Client: The target is antibiotic biosynthesis monooxygenase from Actinomycetes: MTSKDTVAVLIEIHANAGQERQARDALLHAIQTSDKPGLVSSTEYEDLDDSGAFYAVQVWESEDAFHAHMKDAAENGMNEAIKVLREPPKTAVLRALG

The starting nanobody, numbered sequentially along its chain, is: EVQLVESGGGLVKPGGSLRLSCAASFFTFSKRAMAWFRQAPGKEREFVSAISAHGSTEYADSVKGRFTISRDNAKNSLYLQMNSLRAEDTAVYYCAAGYGPRLWPQDGLYLVWGQGTLVTVSS

Folding the sequences together gives this model.
């Protein structure tokens, strides 16, 4: 049963030209690393019409759990990951409508 | 390459003013919350001010009424007007870009950080 406090997070990244594989690998590596307290699920996607665009859809137990994760990610290597992107990751924090 | 570059720091006497600028290299600037943080020698980095993508602002209590944050989305630039400066405002000031449009006082919610500009308030 999903708590009323759960949030979905949509993450969108756009690779630098010629660094599409590196951006894809960075997204997948970030998901595969150790326990992320409060992460319920994460699914990664490639854009079928744009080979440089990648997405993740995550579900977190709460917005606070997601924010704690973001703080940890910023301290532990987000600056390296963004070097292969033409924009910072675009993130939406979402509540389910149904 | 994603960058934030601060400028406008310097030496100023108590009671003086400075205007800080921060230039962003990315086009999603207008869709993101932006913030200023500062770090004095020997202290943890602390929140100064933030502005949402929609223009809502927040200020640390210690700077309310003296500092004004603003943004110019056409120039991908963030500003901090600092008036009535005090010795305790001495710090390296950092520009930061959020992951989304909402402002947050916590530094862990900002993905991109500049290298900082030094502000020294001394007689």
């Amino acid at each position: 049963m999903t708590s009323k406090d759960t949030v979905a997070v949509l993450i969108e990244i756009h690779a630098n030209a010629g660094q599409e594989r590196q951006a894809r690998d960075a997204l997948l590596h970030a998901i595969q690393t150790s326990d992320k307290p409060g992460l319920v699920s994460s699914t990664e996607y490639e854009d079928l019409d744009d080979s440089g665009a990648f997405y993740a859809v995550q579900v977190w137990e709460s917005e606070d759990a997601f924010h704690a994760h973001m703080k940890d990610a910023a301290e532990n290597g987000m600056n390296e990951a963004i070097k292969v992107l033409r924009e910072p990751p675009k993130t939406a924090v979402l509540r389910a409508l149904g | 390459e994603v960058q934030l570059v601060e400028s406008g720091g310097g030496l100023v006497k108590p009671g003086g003013s400075l205007r800080l600028s921060c230039a962003a290299s990315f086009f999603t600037f207008s869709k993101r919350a932006m913030a200023w943080f500062r770090q004095a020698p020997g202290k943890e980095r602390e929140f100064v001010s933030a502005i949402s993508a929609h223009g809502s602002t927040e200020y640390a209590d210690s700077v309310k009424g003296r500092f004004t944050i603003s943004r110019d989305n056409a120039k991908n630039s963030l500003y901090l007007q600092m008036n009535s400066l005090r010795a305790e405002d001495t710090a390296v000031y950092y520009c930061a870009a959020g992951y989304g449009p909402r402002l947050w006082p916590q530094d862990g919610l900002y993905l991109v950080w500049g290298q900082g500009t030094l502000v020294t308030v001394s007689s």

Consultant: All structures and effects on binding here are computed, so treat them as plausible estimates rather than measurements.

Client: What does Gly108Arg do in the binder's CDR3? The glycine forms a backbone-to-backbone hydrogen bond with target Lys71.

Consultant: It is expected to hurt, so the start remains the running best. The variant cannot be placed reliably on the target. Possibly a positive side chain is unwelcome beside that lysine.

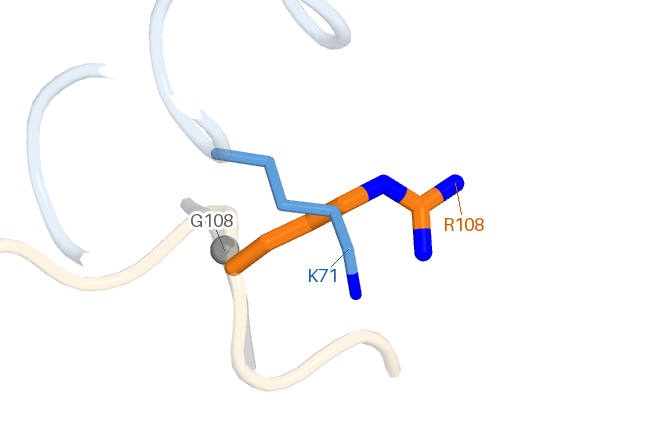
Gly108Arg is overlaid on the earlier pose near target Lys71, with the old side chain gray, the new one orange and target residues blue. Dashes in these pictures mark polar contacts in a single prediction; only those that persist from model to model count as bonds in the text.

Client: And Arg102Phe, also in CDR3? The arginine makes a salt bridge with target Glu63.

Consultant: That design is a poorer predicted binder than the start. Its position is uncertain, but phenylalanine has no charge to pair with the glutamate, a likely cost.

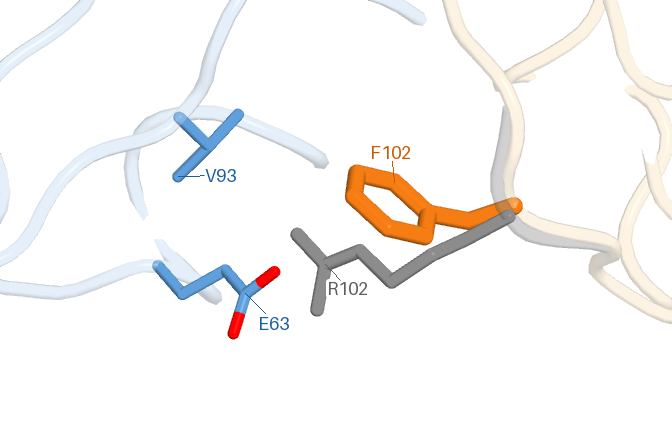
Arg102Phe is overlaid on the earlier pose beside target Glu63 and Val93.

Client: Tyr99 in CDR3 lies against target Phe66, Thr91 and Val93 and hydrogen-bonds to His67. What about Tyr99Ile?

Consultant: This too is expected to hurt. No dependable complex emerges, though a short, branched hydrocarbon would presumably lack both the reach and the hydrogen bonding of tyrosine.

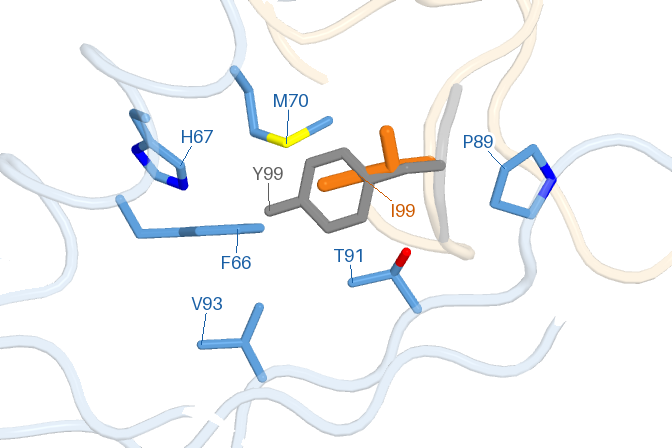
Tyr99Ile is overlaid on the earlier pose among target Phe66, His67, Thr91 and Val93.

Client: How does Val112His fare? This CDR3 valine rests on target Pro88.

Consultant: It gives a poorer predicted binder, and the start stays. The new contacts are uncertain; histidine may be too large or polar for a spot against the proline ring.

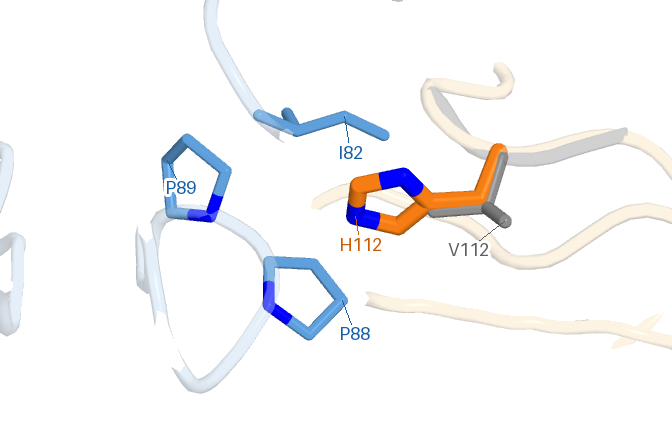
Val112His is overlaid on the earlier pose near target Ile82, Pro88 and Pro89.

Client: What about Arg32Tyr/Tyr99Ser? Arg32 in CDR1 touches target Pro88 and hydrogen-bonds to the backbone there and at Pro89, while binder Tyr99 spans the target's helix and strand.

Consultant: The pair is expected to help and becomes the running best. Binder Tyr32 keeps both interactions with target Pro88 and hydrogen-bonds to Glu87. Binder Ser99 bonds to target Thr91 through backbone and side chain. The binder's N-terminus gains hydrogen bonds to target Asn16 and Leu85, while backbone bonds from binder Phe27, Thr28 and Gly108 disappear. That suggests a shifted fit, and neither mutation can take the credit alone.

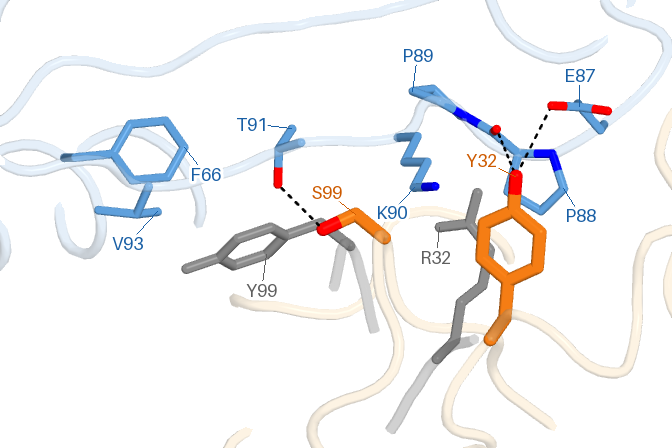
Arg32Tyr/Tyr99Ser is shown with target Phe66, Glu87, Pro88 and Thr91.

Client: With binder Tyr32 now holding target Glu87 and Pro88, what does Tyr32Met do?

Consultant: The result is a poorer predicted binder, so tyrosine stays. There is no trustworthy placement to inspect, but methionine lacks the ring and hydroxyl that probably suit this loop.

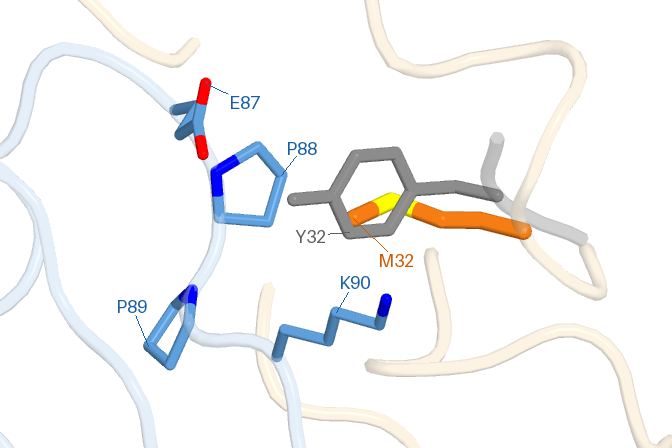
Tyr32Met appears beside target Glu87, Pro88, Pro89 and Lys90.

Client: Binder Gly108 now only grazes target Met70 and Lys71. What about Gly108Tyr?

Consultant: It makes a far better predicted binder and is carried forward. The ring settles against both residues, although binder Tyr32 loses its bond to target Glu87. Methionine and the hydrocarbon stem of lysine offer a surface that glycine probably left uncovered. Arginine's earlier result suggests that bulk alone is not enough.

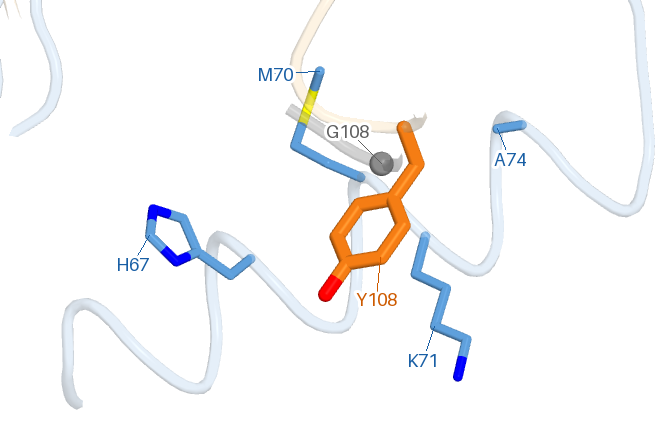
Gly108Tyr is shown with target His67, Met70, Lys71 and Ala74.

Client: Phe26 in CDR1 leans on target Glu87 and Pro88. How does Phe26Gly compare with the running best?

Consultant: It is expected to hurt badly, and the binder has no reliable position. Removing the ring probably uncovers that loop and may make CDR1 floppier.

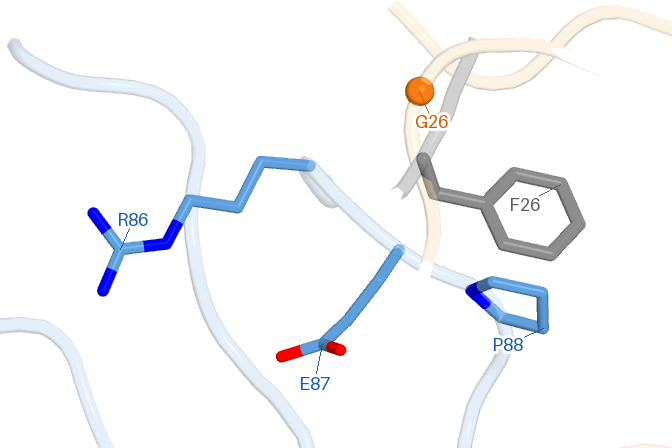
Phe26Gly is shown beside target Arg86, Glu87 and Pro88.

Client: And Ser99Arg/Arg102Lys? The serine hydrogen-bonds to target Thr91, and the arginine pairs with target Glu63.

Consultant: This is a much poorer predicted binder. Binder Arg99 keeps the backbone bond and touches target Met70 and Thr91, but the serine's side-chain bond is gone, and binder Lys102 finds no steady partner. Binder Leu109 also leaves target Met70. The lost polar contacts may matter, though the mutations cannot be judged separately.

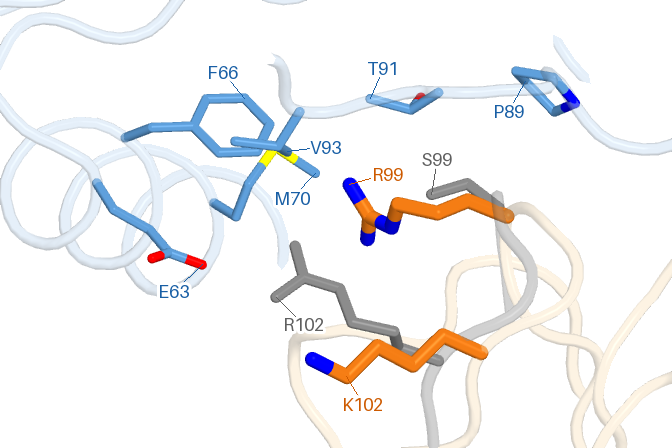
Ser99Arg/Arg102Lys appears with target Glu63, Met70 and Thr91.

Client: What of Phe26Gly/Arg102Gly, changing the ring against target Glu87 and Pro88 along with the partner of Glu63?

Consultant: Together they are expected to hurt greatly. The complex is uncertain, but glycine can supply neither side-chain interaction. Phe26Gly was already very costly alone, so the share due to Arg102Gly is unknown.

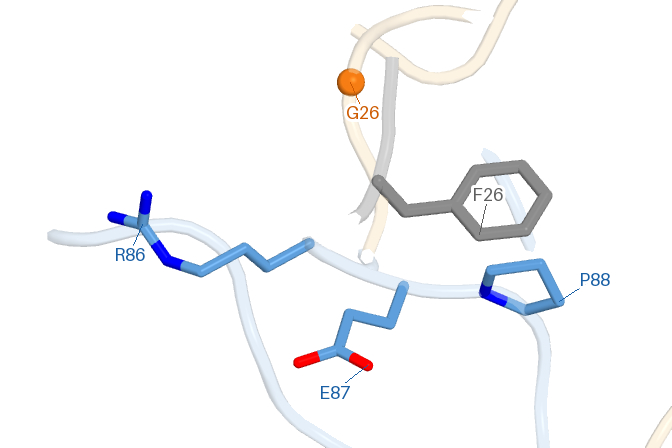
The Phe26Gly mutation of this pair is shown near target Arg86, Glu87 and Pro88.

Client: Thr28 in CDR1 touches target Glu87 and hydrogen-bonds to it. What happens with Thr28Lys?

Consultant: A far poorer predicted binder results. Despite their opposite charges, the lysine only brushes the glutamate, and new contacts from binder Val2 and Phe27 to target Arg86 do not compensate. The short threonine probably fits at a distance that lysine cannot use.

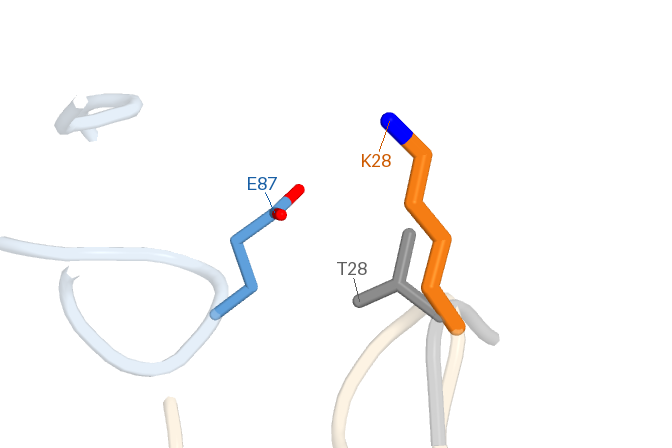
Thr28Lys is shown next to target Glu87.

Client: In CDR3, Trp104 contacts target His67, and binder Leu109 contacts both that histidine and target Met70. What about Trp104His/Leu109Asn?

Consultant: That combination is expected to hurt severely. Neither new residue holds steady contact, and the salt bridge from binder Arg102 to target Glu63 disappears. Smaller, more polar side chains probably cover this helix poorly, although either mutation could dominate.

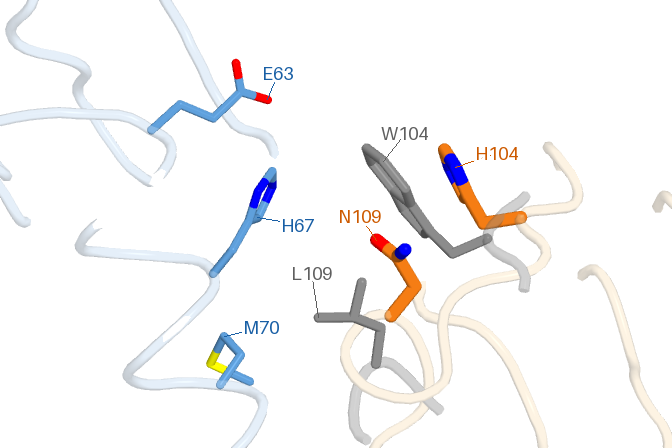
Trp104His/Leu109Asn appears with target Glu63, His67 and Met70.

Client: What does Ser99Tyr do, exchanging the serine bonded to target Thr91 for the starting residue?

Consultant: It is expected to help greatly, and this design becomes the running best. Tyrosine contacts target Phe66, His67, Met70, Thr91 and Val93 and hydrogen-bonds to His67. Bridging helix and strand apparently outweighs losing the hydrogen bonds from the serine, the binder's N-terminus and its Thr28. In hindsight, Arg32Tyr/Tyr99Ser may have advanced despite the serine.

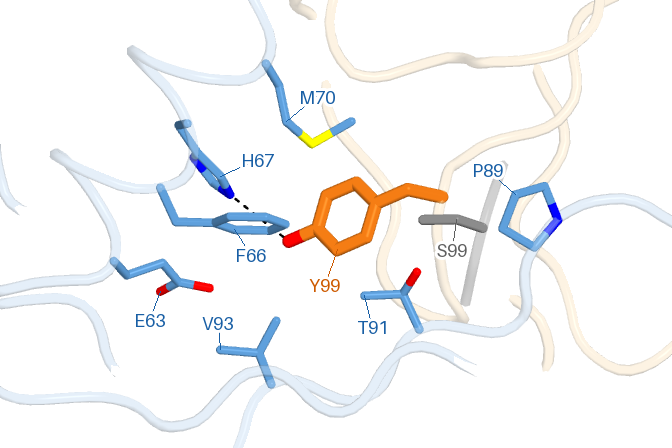
Ser99Tyr is shown among target Phe66, His67, Met70, Thr91 and Val93.

Client: And Trp104Tyr, where the binder's tryptophan lies against target His67?

Consultant: Predicted binding is about the same, so the running best keeps tryptophan. Tyrosine preserves that contact and adds a hydrogen bond to target Glu63, with no evident net benefit. Either large aromatic side chain seems adequate.

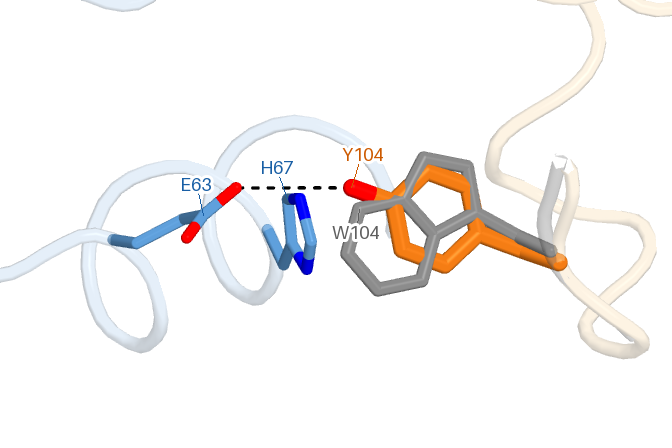
Trp104Tyr is shown beside target Glu63 and His67.

Client: How about Leu109Asp? The binder's leucine sits against target His67 and Met70.

Consultant: That is a far poorer predicted binder. Aspartate hardly reaches either residue, and binder Tyr99 loses its hold on target His67 and Val93. A charge seems ill suited to this largely nonpolar patch, and leucine may also support the tyrosine's position.

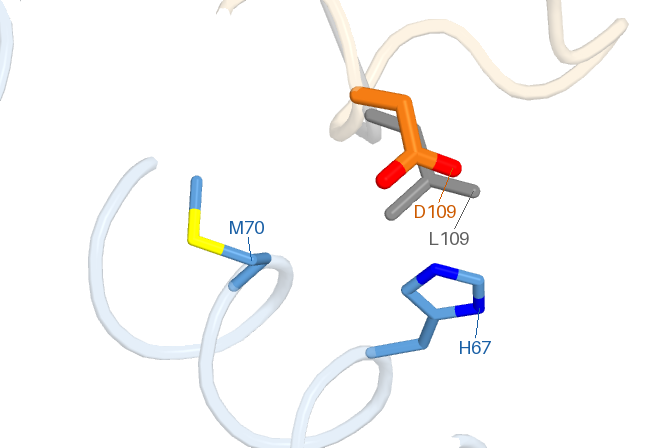
Leu109Asp appears next to target His67 and Met70.

Client: What about Tyr32Asn/Tyr99Glu? The first tyrosine holds target Pro88, and the second reaches from target Phe66, His67 and Met70 to Thr91 and Val93.

Consultant: Replacing both is expected to hurt a great deal. No reliable arrangement is found, so I can only infer that losing the rings removes important packing, without saying which matters more.

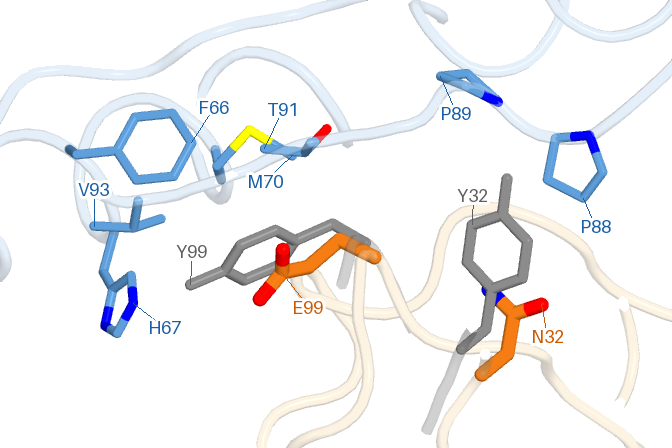
Tyr32Asn/Tyr99Glu is shown with target Phe66, His67, Pro88 and Thr91.

Client: And Phe26Met/Arg102Lys, at the ring touching target Glu87 and Pro88 and the arginine paired with Glu63?

Consultant: The design is a much poorer predicted binder. Here lysine keeps the salt bridge, but methionine makes no lasting contact. Binder Val2 also leaves target Ile82, and binder Lys31 comes near the like charge of target Lys90. The missing ring is a plausible cause, given Phe26Gly, but this pair does not isolate it.

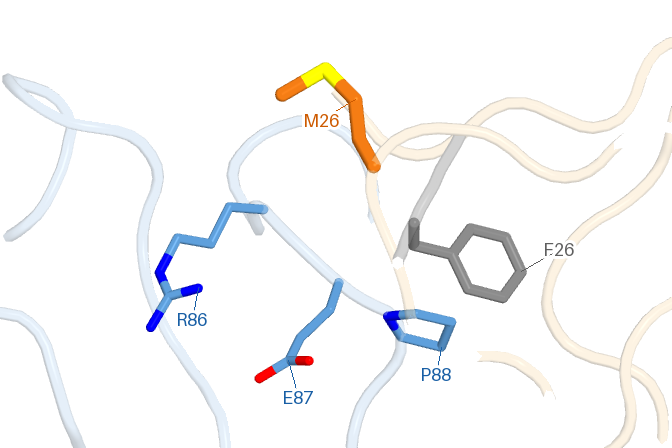
The Phe26Met mutation of this pair is shown near target Arg86, Glu87 and Pro88.

Client: In the running best, binder Tyr108 rests against target Lys71. What does Tyr108Phe change?

Consultant: It is expected to make little difference, and tyrosine is retained. Phenylalanine makes the same contact, suggesting that the ring does the work and the hydroxyl is dispensable.

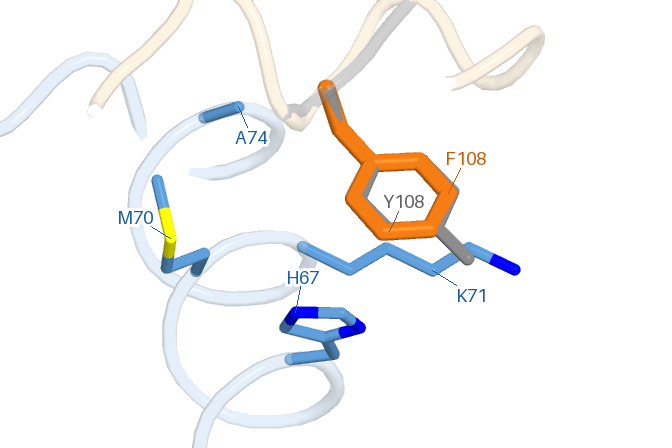
Tyr108Phe appears with target His67, Met70, Lys71 and Ala74.

Client: What about Tyr99Ser/Gln106Ser? Binder Tyr99 bridges the target's helix and strand, while Gln106, also in CDR3, has no steady target contact.

Consultant: This gives a far poorer predicted binder. Binder Ser99 touches only the target strand, at Lys90 and Thr91, with a backbone bond to the latter. The binder's N-terminal hydrogen bonds return, and its Ser106 stays unengaged. Since Ser99Tyr alone was so favorable, losing that ring probably explains most of the drop.

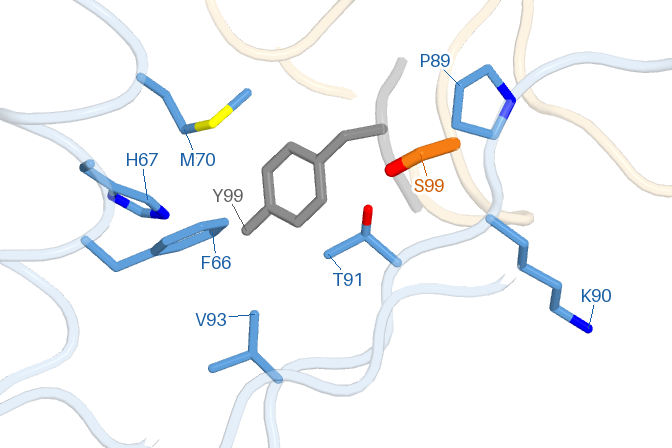
The Tyr99Ser mutation of this pair is shown among target Phe66, His67, Met70, Lys90 and Thr91.

Client: Which design comes out best overall?

Consultant: The one carrying Arg32Tyr/Gly108Tyr, with position 99 back at its starting tyrosine. It is a far better predicted binder than the start, and its interface is modelled with confidence. Its sequence is: EVQLVESGGGLVKPGGSLRLSCAASFFTFSKYAMAWFRQAPGKEREFVSAISAHGSTEYADSVKGRFTISRDNAKNSLYLQMNSLRAEDTAVYYCAAGYGPRLWPQDYLYLVWGQGTLVTVSS

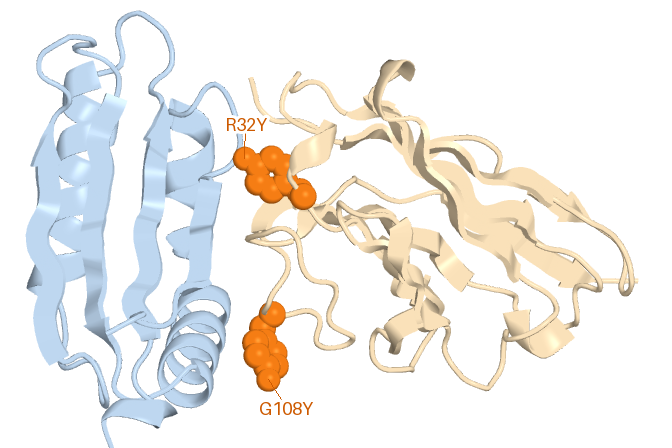
The whole final complex shows the target in pale blue and the binder in pale orange, with the Arg32Tyr/Gly108Tyr side chains as orange spheres.

Client: So what does this target want from a binder?

Consultant: The predictions favor aromatic and nonpolar coverage of two neighboring surfaces. On the target helix running through Glu63 and Lys71, binder Tyr99 links Phe66, His67 and Met70 to the strand bearing Thr91 and Val93. Around it, the binder does best with tyrosine or phenylalanine at 108, nonpolar leucine at 109, tryptophan or tyrosine at 104, and arginine at 102 to pair with target Glu63.

On the target loop around Glu87 and Pro88, they favor the rings of binder Phe26 and Tyr32 alongside its compact Thr28 and Val112, with its Val2 and Leu111 completing the contact.

They disfavor stripping away those rings, or introducing lysine at binder position 28, arginine at 108 or aspartate at 109. A nearby opposite charge or an extra hydrogen bond does not ensure better predicted binding; the largest gains come from rings that lie against the target.